# Designing a nanobody against a helix-hairpin-helix protein

The target is a helix-hairpin-helix domain-containing protein from Actinomadura rubrisoli.

Target sequence: MVARRSSRRAEARQLAAADPMSAKQLGIGRRDLPGRSYDDGGLIDVNRVPAEIFTHFSGVTAEKAAHVIAVRTSLGGAFSSVEELMAMVELPPDLLDEVAEYAIIIR

Starting nanobody, numbered sequentially rather than by an antibody scheme: EVQLVESGGGLVQAGGSLGLSCSASGLTFSSYAMGWYRQAPGKQREFVARISTDGTTYYADTVKGRFTISRDNAKNTVYLQMNSLKPEDTAVYYCSSTDSKYNFYWGQGTLVTVSS

Co-folded model of the target and the binder:
Amino acid sequence: MVARRSSRRAEARQLAAADPMSAKQLGIGRRDLPGRSYDDGGLIDVNRVPAEIFTHFSGVTAEKAAHVIAVRTSLGGAFSSVEELMAMVELPPDLLDEVAEYAIIIR
Amino acid sequence: EVQLVESGGGLVQAGGSLGLSCSASGLTFSSYAMGWYRQAPGKQREFVARISTDGTTYYADTVKGRFTISRDNAKNTVYLQMNSLKPEDTAVYYCSSTDSKYNFYWGQGTLVTVSS
Repeated sequence: MVARRSSRRAEARQLAAADPMSAKQLGIGRRDLPGRSYDDGGLIDVNRVPAEIFTHFSGVTAEKAAHVIAVRTSLGGAFSSVEELMAMVELPPDLLDEVAEYAIIIR
Repeated sequence: EVQLVESGGGLVQAGGSLGLSCSASGLTFSSYAMGWYRQAPGKQREFVARISTDGTTYYADTVKGRFTISRDNAKNTVYLQMNSLKPEDTAVYYCSSTDSKYNFYWGQGTLVTVSS
């Protein structure tokens, strides 16, 4: 991922914090959706994407991605933080920087 | 039936320390990841800490460096050592357990009050 995209991620996070409804309408974090016009820098909305998108994180297998969805469901459909996702799915602690860089939770 | 029972809650001054325990029964303890959540009045329950079956620990950002989770498989007990307590740490603390089929089990909770 290129350095210019990190600026896009920061902008998208600011928009999502200020106006969650607009962020959702723009498809921020929805790598799974075609035809998005807003460049969010590659953010992943961990509460809305299907299992396959989680395999985009380094070393996450399809089996682990299915585990993410099962845990999300058991938590009532939503992770409340990146730390909860890491902990409950038991992703390797080494992945925290990558997950924190790309994951977004939109209220 | 899985039962989780928390103890050790109480009133403590800001800057102080408190240790929580959770005794588990009705399960093969070493096969379960154990954790702590908390819920302050009027707020949603939030993740605090988790220890996996292999001993890997995870913490919420708001407690890193201040709280330590540990487990003693011989005693079927998980612990939460809380240091440098702040009024914002005031909450009911819940022990949690997760099996390999993603079923969650919860204790009744123990109240921690941190006065300023």

All structures and binding effects described here were predicted by computation, and none was measured in an experiment.

## Aromatic residues in CDR2 and CDR3

The first candidate carried Y58D in the binder's CDR2 and was predicted to weaken binding greatly. Y58 had rested against target M86, A87 and E90 and hydrogen-bonded to the backbone of target L91. With aspartate there, the binder could not be placed reliably. A likely reason is that the edit removed a broad ring and put a negative charge near the target's acidic E90.

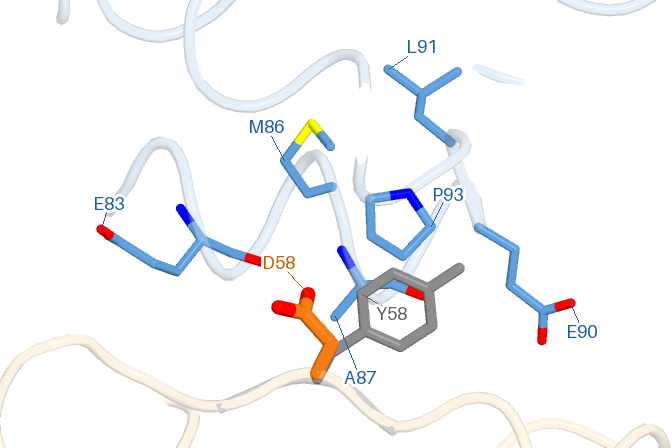
Y58D overlaid on the baseline pose near target E83, M86, A87, E90, L91 and P93, with the old side chain gray, the new one orange and target residues blue. Here and below, any dashes link polar atoms that lie close in one sampled model; the text goes by what most predictions agree on, which may be fewer bonds.

Y102W, in CDR3, scored far below the baseline, which was still the starting design. The tyrosine had packed against target H67 and A70, while its backbone formed a hydrogen bond with target S74. Tryptophan kept the H67 contact and reached V71, but lost both A70 and the hydrogen bond. The larger ring may have been hard to seat against this helix without disturbing the loop.

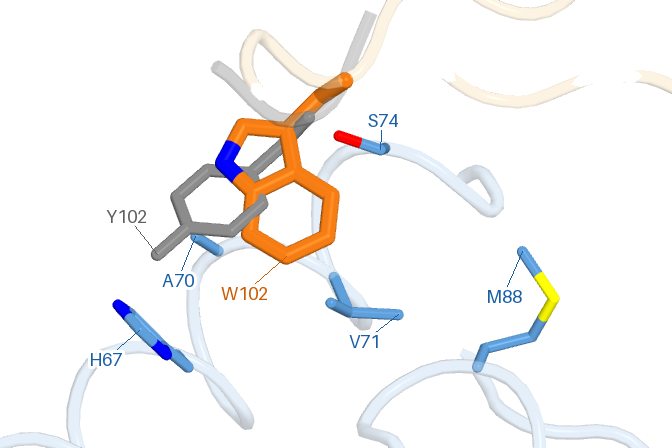
Y102W beside target H67, A70, V71, S74 and M88.

## The surface around target E90

R50F, in CDR2, was predicted to diminish binding sharply. Arginine had done three jobs here: it formed a salt bridge with target E90, hydrogen-bonded to the backbone of target A87, and lay against A87 and M88. The phenylalanine candidate had no dependable pose. Its ring offers a nonpolar surface but can supply neither polar interaction, which may explain the loss.

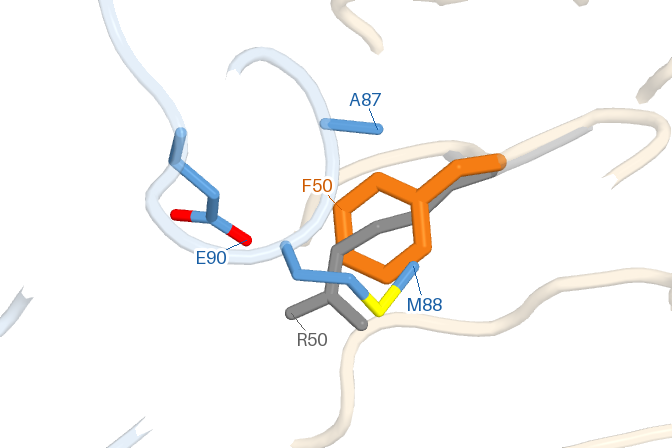
R50F with target A87, M88 and E90.

The CDR1 edit A33S was predicted to strengthen binding. Alanine had only grazed target E90, whereas serine formed a hydrogen bond with it. Serine is little more than alanine with a hydroxyl, so it probably gave the carboxylate another partner without demanding much room. This candidate became the baseline.

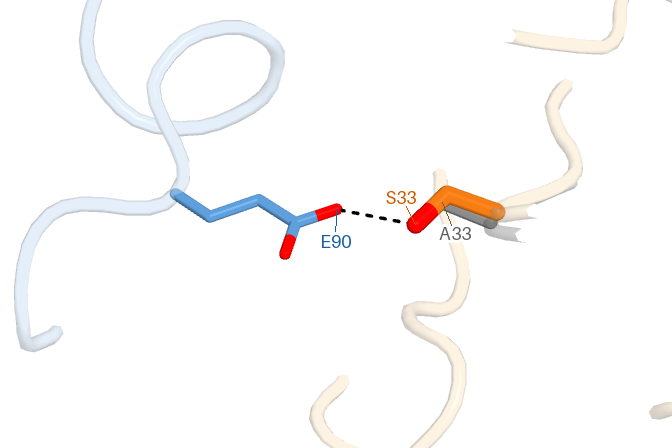
A33S next to target E90.

With R50S, the design scored far below the new baseline. Serine made only glancing contact with target A87 and M88, and both the E90 salt bridge and the A87 hydrogen bond disappeared. Packing against M88 also passed from the binder's framework residue Y37 to F47. The side chain that had suited position 33 seemed too short to do arginine's work.

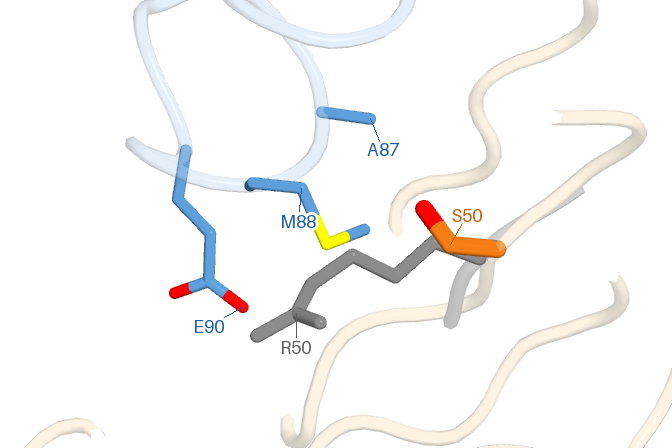
R50S near target A87, M88 and E90.

A large drop in predicted binding followed R50E, and no reliable pose emerged. Where arginine had paired with target E90, glutamate would bring a like charge. It would also be unable to donate a hydrogen bond to the backbone of target A87, so the edit plausibly traded attraction for repulsion.

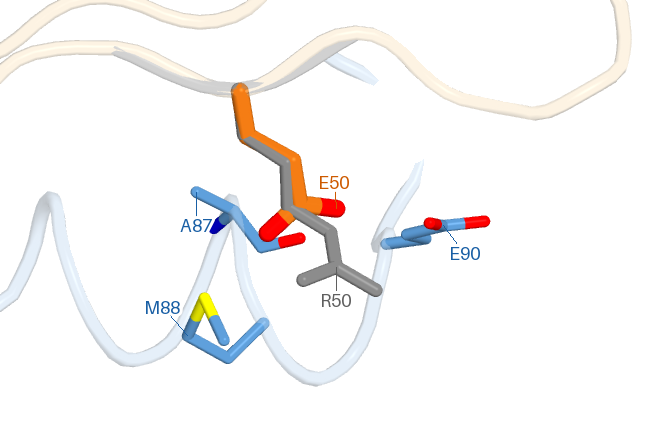
R50E superimposed on the baseline pose, with target A87, M88 and E90.

Y58D was then tried on the baseline containing S33, and it was predicted to weaken binding severely. As before, the tyrosine's contacts with target M86, A87, E90 and L91 gave way to an uncertain pose. The added hydrogen bond from S33 apparently could not make up for this substitution.

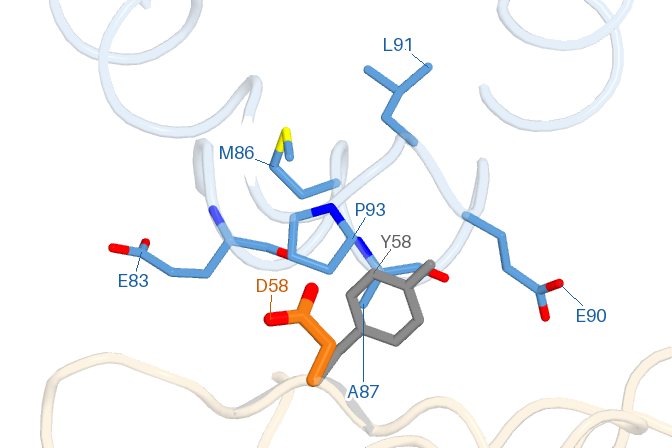
Y58D placed on the baseline pose among target E83, M86, A87, E90, L91 and P93.

The candidate with S33K scored far below the baseline. Serine had hydrogen-bonded to target E90, and with lysine the complex could no longer be modelled with confidence. A positive charge looks like a natural partner for glutamate, but the binder's R50 already filled that role. A long lysine may have crowded a site that accepted alanine and serine, or sat unfavorably near the arginine.

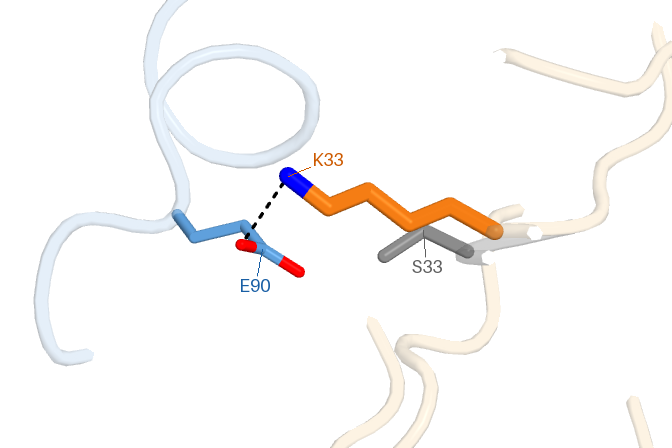
S33K alongside target E90.

## CDR3 and the CDR2 rim

F104S, in CDR3, left predicted binding essentially unchanged. Phenylalanine had lain against target S74, L75 and M88, while serine made no lasting contact. The binder also lost the packing of Y37 on M88 and the hydrogen bond from the Y102 backbone to S74. That so much could go at no apparent cost suggests the ring contributed less than its contacts implied. The baseline kept F104.

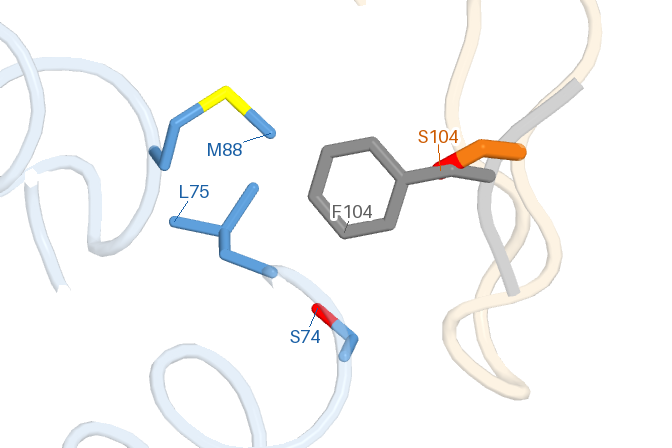
F104S with target S74, L75 and M88.

Back in CDR2, S52N was predicted to diminish binding greatly. Serine had just brushed target E90, and the asparagine candidate yielded no trustworthy pose. Such a light contact hardly explains so large an effect. One possibility is that there was little room for a bigger side chain beside E90.

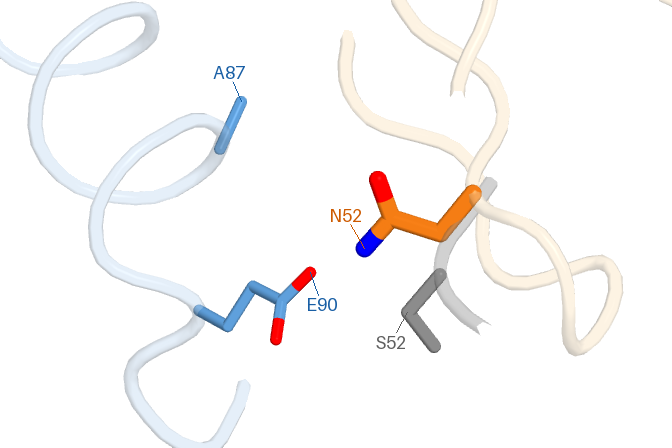
S52N near target A87 and E90.

R50K scored far below the baseline. Yet lysine reproduced arginine's contacts: the salt bridge with target E90, the hydrogen bond to the A87 backbone, and the packing against A87 and M88. The contacts therefore do not account for the result. Arginine's flat guanidinium group can donate hydrogen bonds in more directions than lysine's amine, and that geometry may have mattered. Since phenylalanine, serine and glutamate had also fared poorly, the position seemed to need arginine specifically.

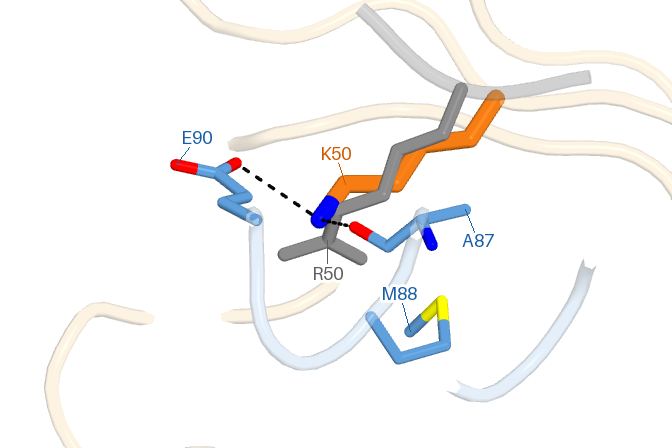
R50K beside target A87, M88 and E90.

The CDR3 edit F104N was predicted to boost binding. Asparagine gave up the ring's packing on target S74, L75 and M88 and instead hydrogen-bonded to the backbone of S74. As with F104S, binder Y37 lost its contact with M88, and the Y102 backbone lost its bond to S74. Comparing the two edits points to the new hydrogen bond as the likely gain, since asparagine reached a partner that the shorter serine had not. N104 joined S33 in the baseline.

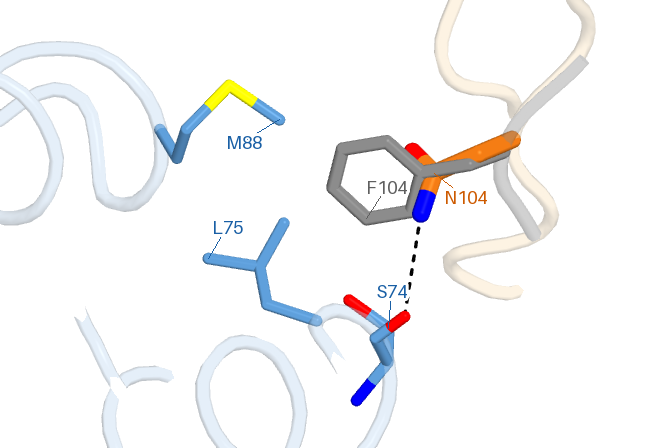
F104N next to target S74, L75 and M88.

The next candidate combined K101N and N104K, both in CDR3, and was predicted to weaken binding substantially. K101 had had no persistent contact with the target, while N104 had held the hydrogen bond to target S74. The pair left the binder without a reliable pose. Losing that bond alone seems insufficient, because F104S had lacked it too. The long, charged lysine or a change in loop shape could have been responsible, but the two edits could not be judged separately.

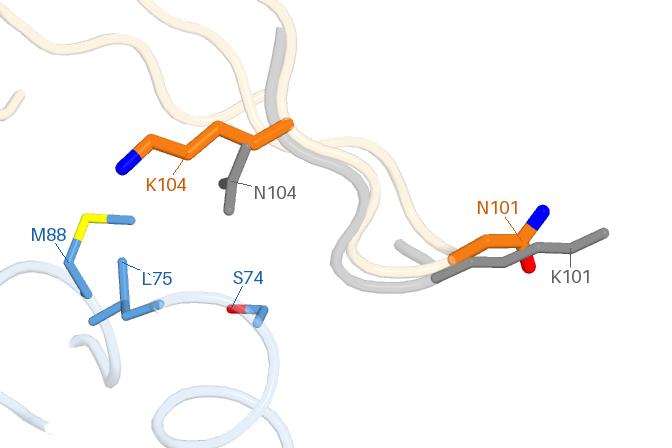
N104K and K101N overlaid on the baseline pose, with target S74, L75 and M88.

S52T, in CDR2, scored far below the baseline. Threonine packed against target E90, which serine had scarcely reached, so the added contact brought no predicted benefit. Its extra methyl group may have crowded the carboxylate or the binder residues paired with it. Together with S52N, this suggested that position 52 had little tolerance for anything larger than serine.

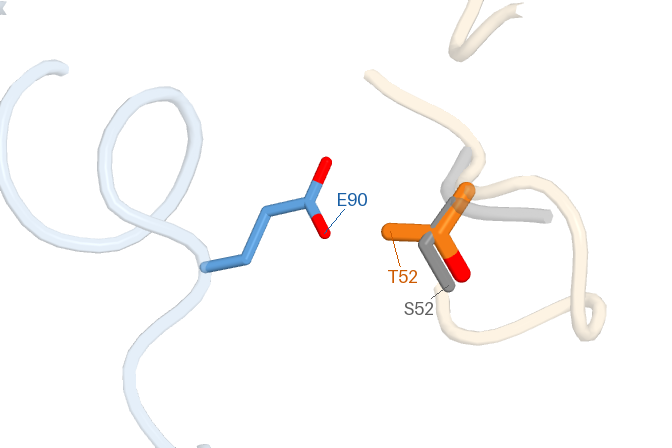
S52T beside target E90.

Together, T56I in CDR2 and Y102I in CDR3 were predicted to strengthen binding. I56 packed on target P93 as threonine had, but with a wholly nonpolar side chain that should suit a proline ring. In the baseline, Y102 had packed on target H67 and A70 and hydrogen-bonded to H67. I102 gave up that bond, kept both packing contacts and added V71. A compact hydrophobic group may have fitted this helix better than tyrosine or tryptophan. Neither edit was tried alone, so the credit belonged to the pair, and both entered the baseline.

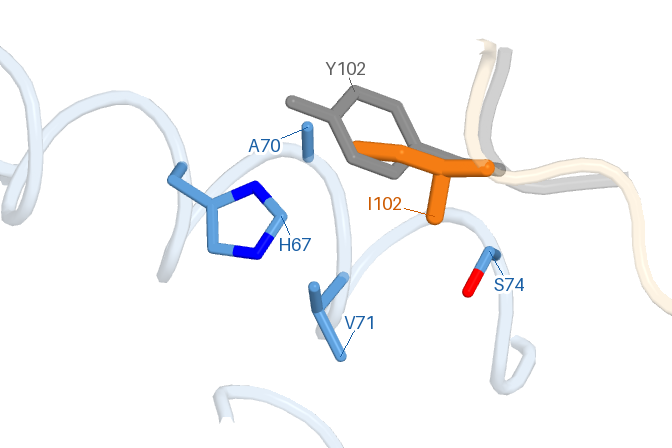
Y102I with target H67, A70, V71 and S74.

Pairing Y58R in CDR2 with I102L in CDR3 gave a candidate that scored far below the baseline. The binder adopted a different pose. Y58 had contacted target M86, A87, E90 and L91, whereas R58 only skimmed target A18 and D19. Position 102 moved from target H67, A70 and V71 to K24. Losing the tyrosine is a plausible cause, given the Y58D results, but a contribution from leucine could not be excluded. Neither edit was kept.

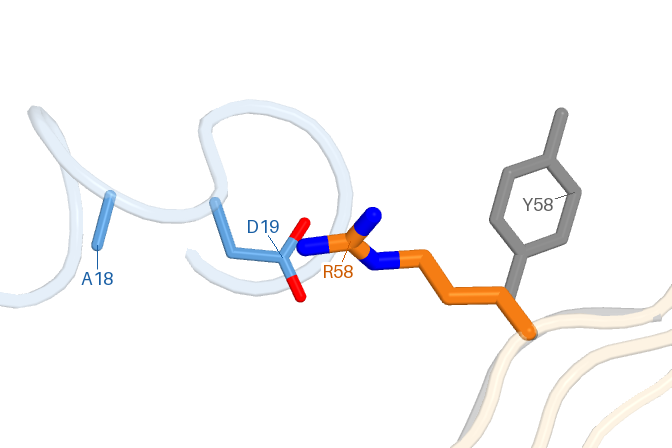
Y58R near target A18 and D19, with the previous binder superimposed on the new pose.

## The whole interface

The best design overall carried A33S, T56I, Y102I and F104N. It scored far above the starting nanobody, and its interface was modelled with confidence.

Final sequence: EVQLVESGGGLVQAGGSLGLSCSASGLTFSSYSMGWYRQAPGKQREFVARISTDGITYYADTVKGRFTISRDNAKNTVYLQMNSLKPEDTAVYYCSSTDSKINNYWGQGTLVTVSS

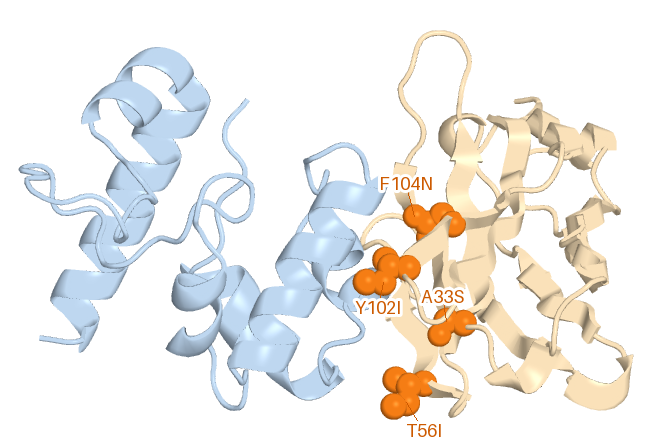
The final complex, with the target pale blue, the binder pale orange and the side chains that differ from the start shown as orange spheres.

The predictions favor a binder organized around target E90 and the neighboring helix bearing M86, A87 and M88. Binder position 50 calls for arginine, which pairs with E90 and bonds to the A87 backbone. Position 58 favors tyrosine, which covers this surface and bonds to the backbone of target L91. Serine suits position 33 as a small hydrogen-bond donor to E90, and position 52 is best left as serine.

Around that center, the predictions favor isoleucines at binder positions 56 and 102, supported only as a pair, against target P93 and the patch formed by H67, A70 and V71. Position 104 favors asparagine, hydrogen-bonded to target S74, and does not appear to need an aromatic ring. In the framework, Y37 bonds to target E84 and F47 packs on E83, E84 and A87, while binder D61 sits near the like charge of E83. None of those three was edited, so their importance is untested.

The predictions argue against acidic residues at binder positions 50 and 58, lysine at 33 or 50, larger side chains at 52, and tryptophan at 102. On this target they favor side chains of the right size and hydrogen-bonding geometry over a complementary charge or extra contact alone.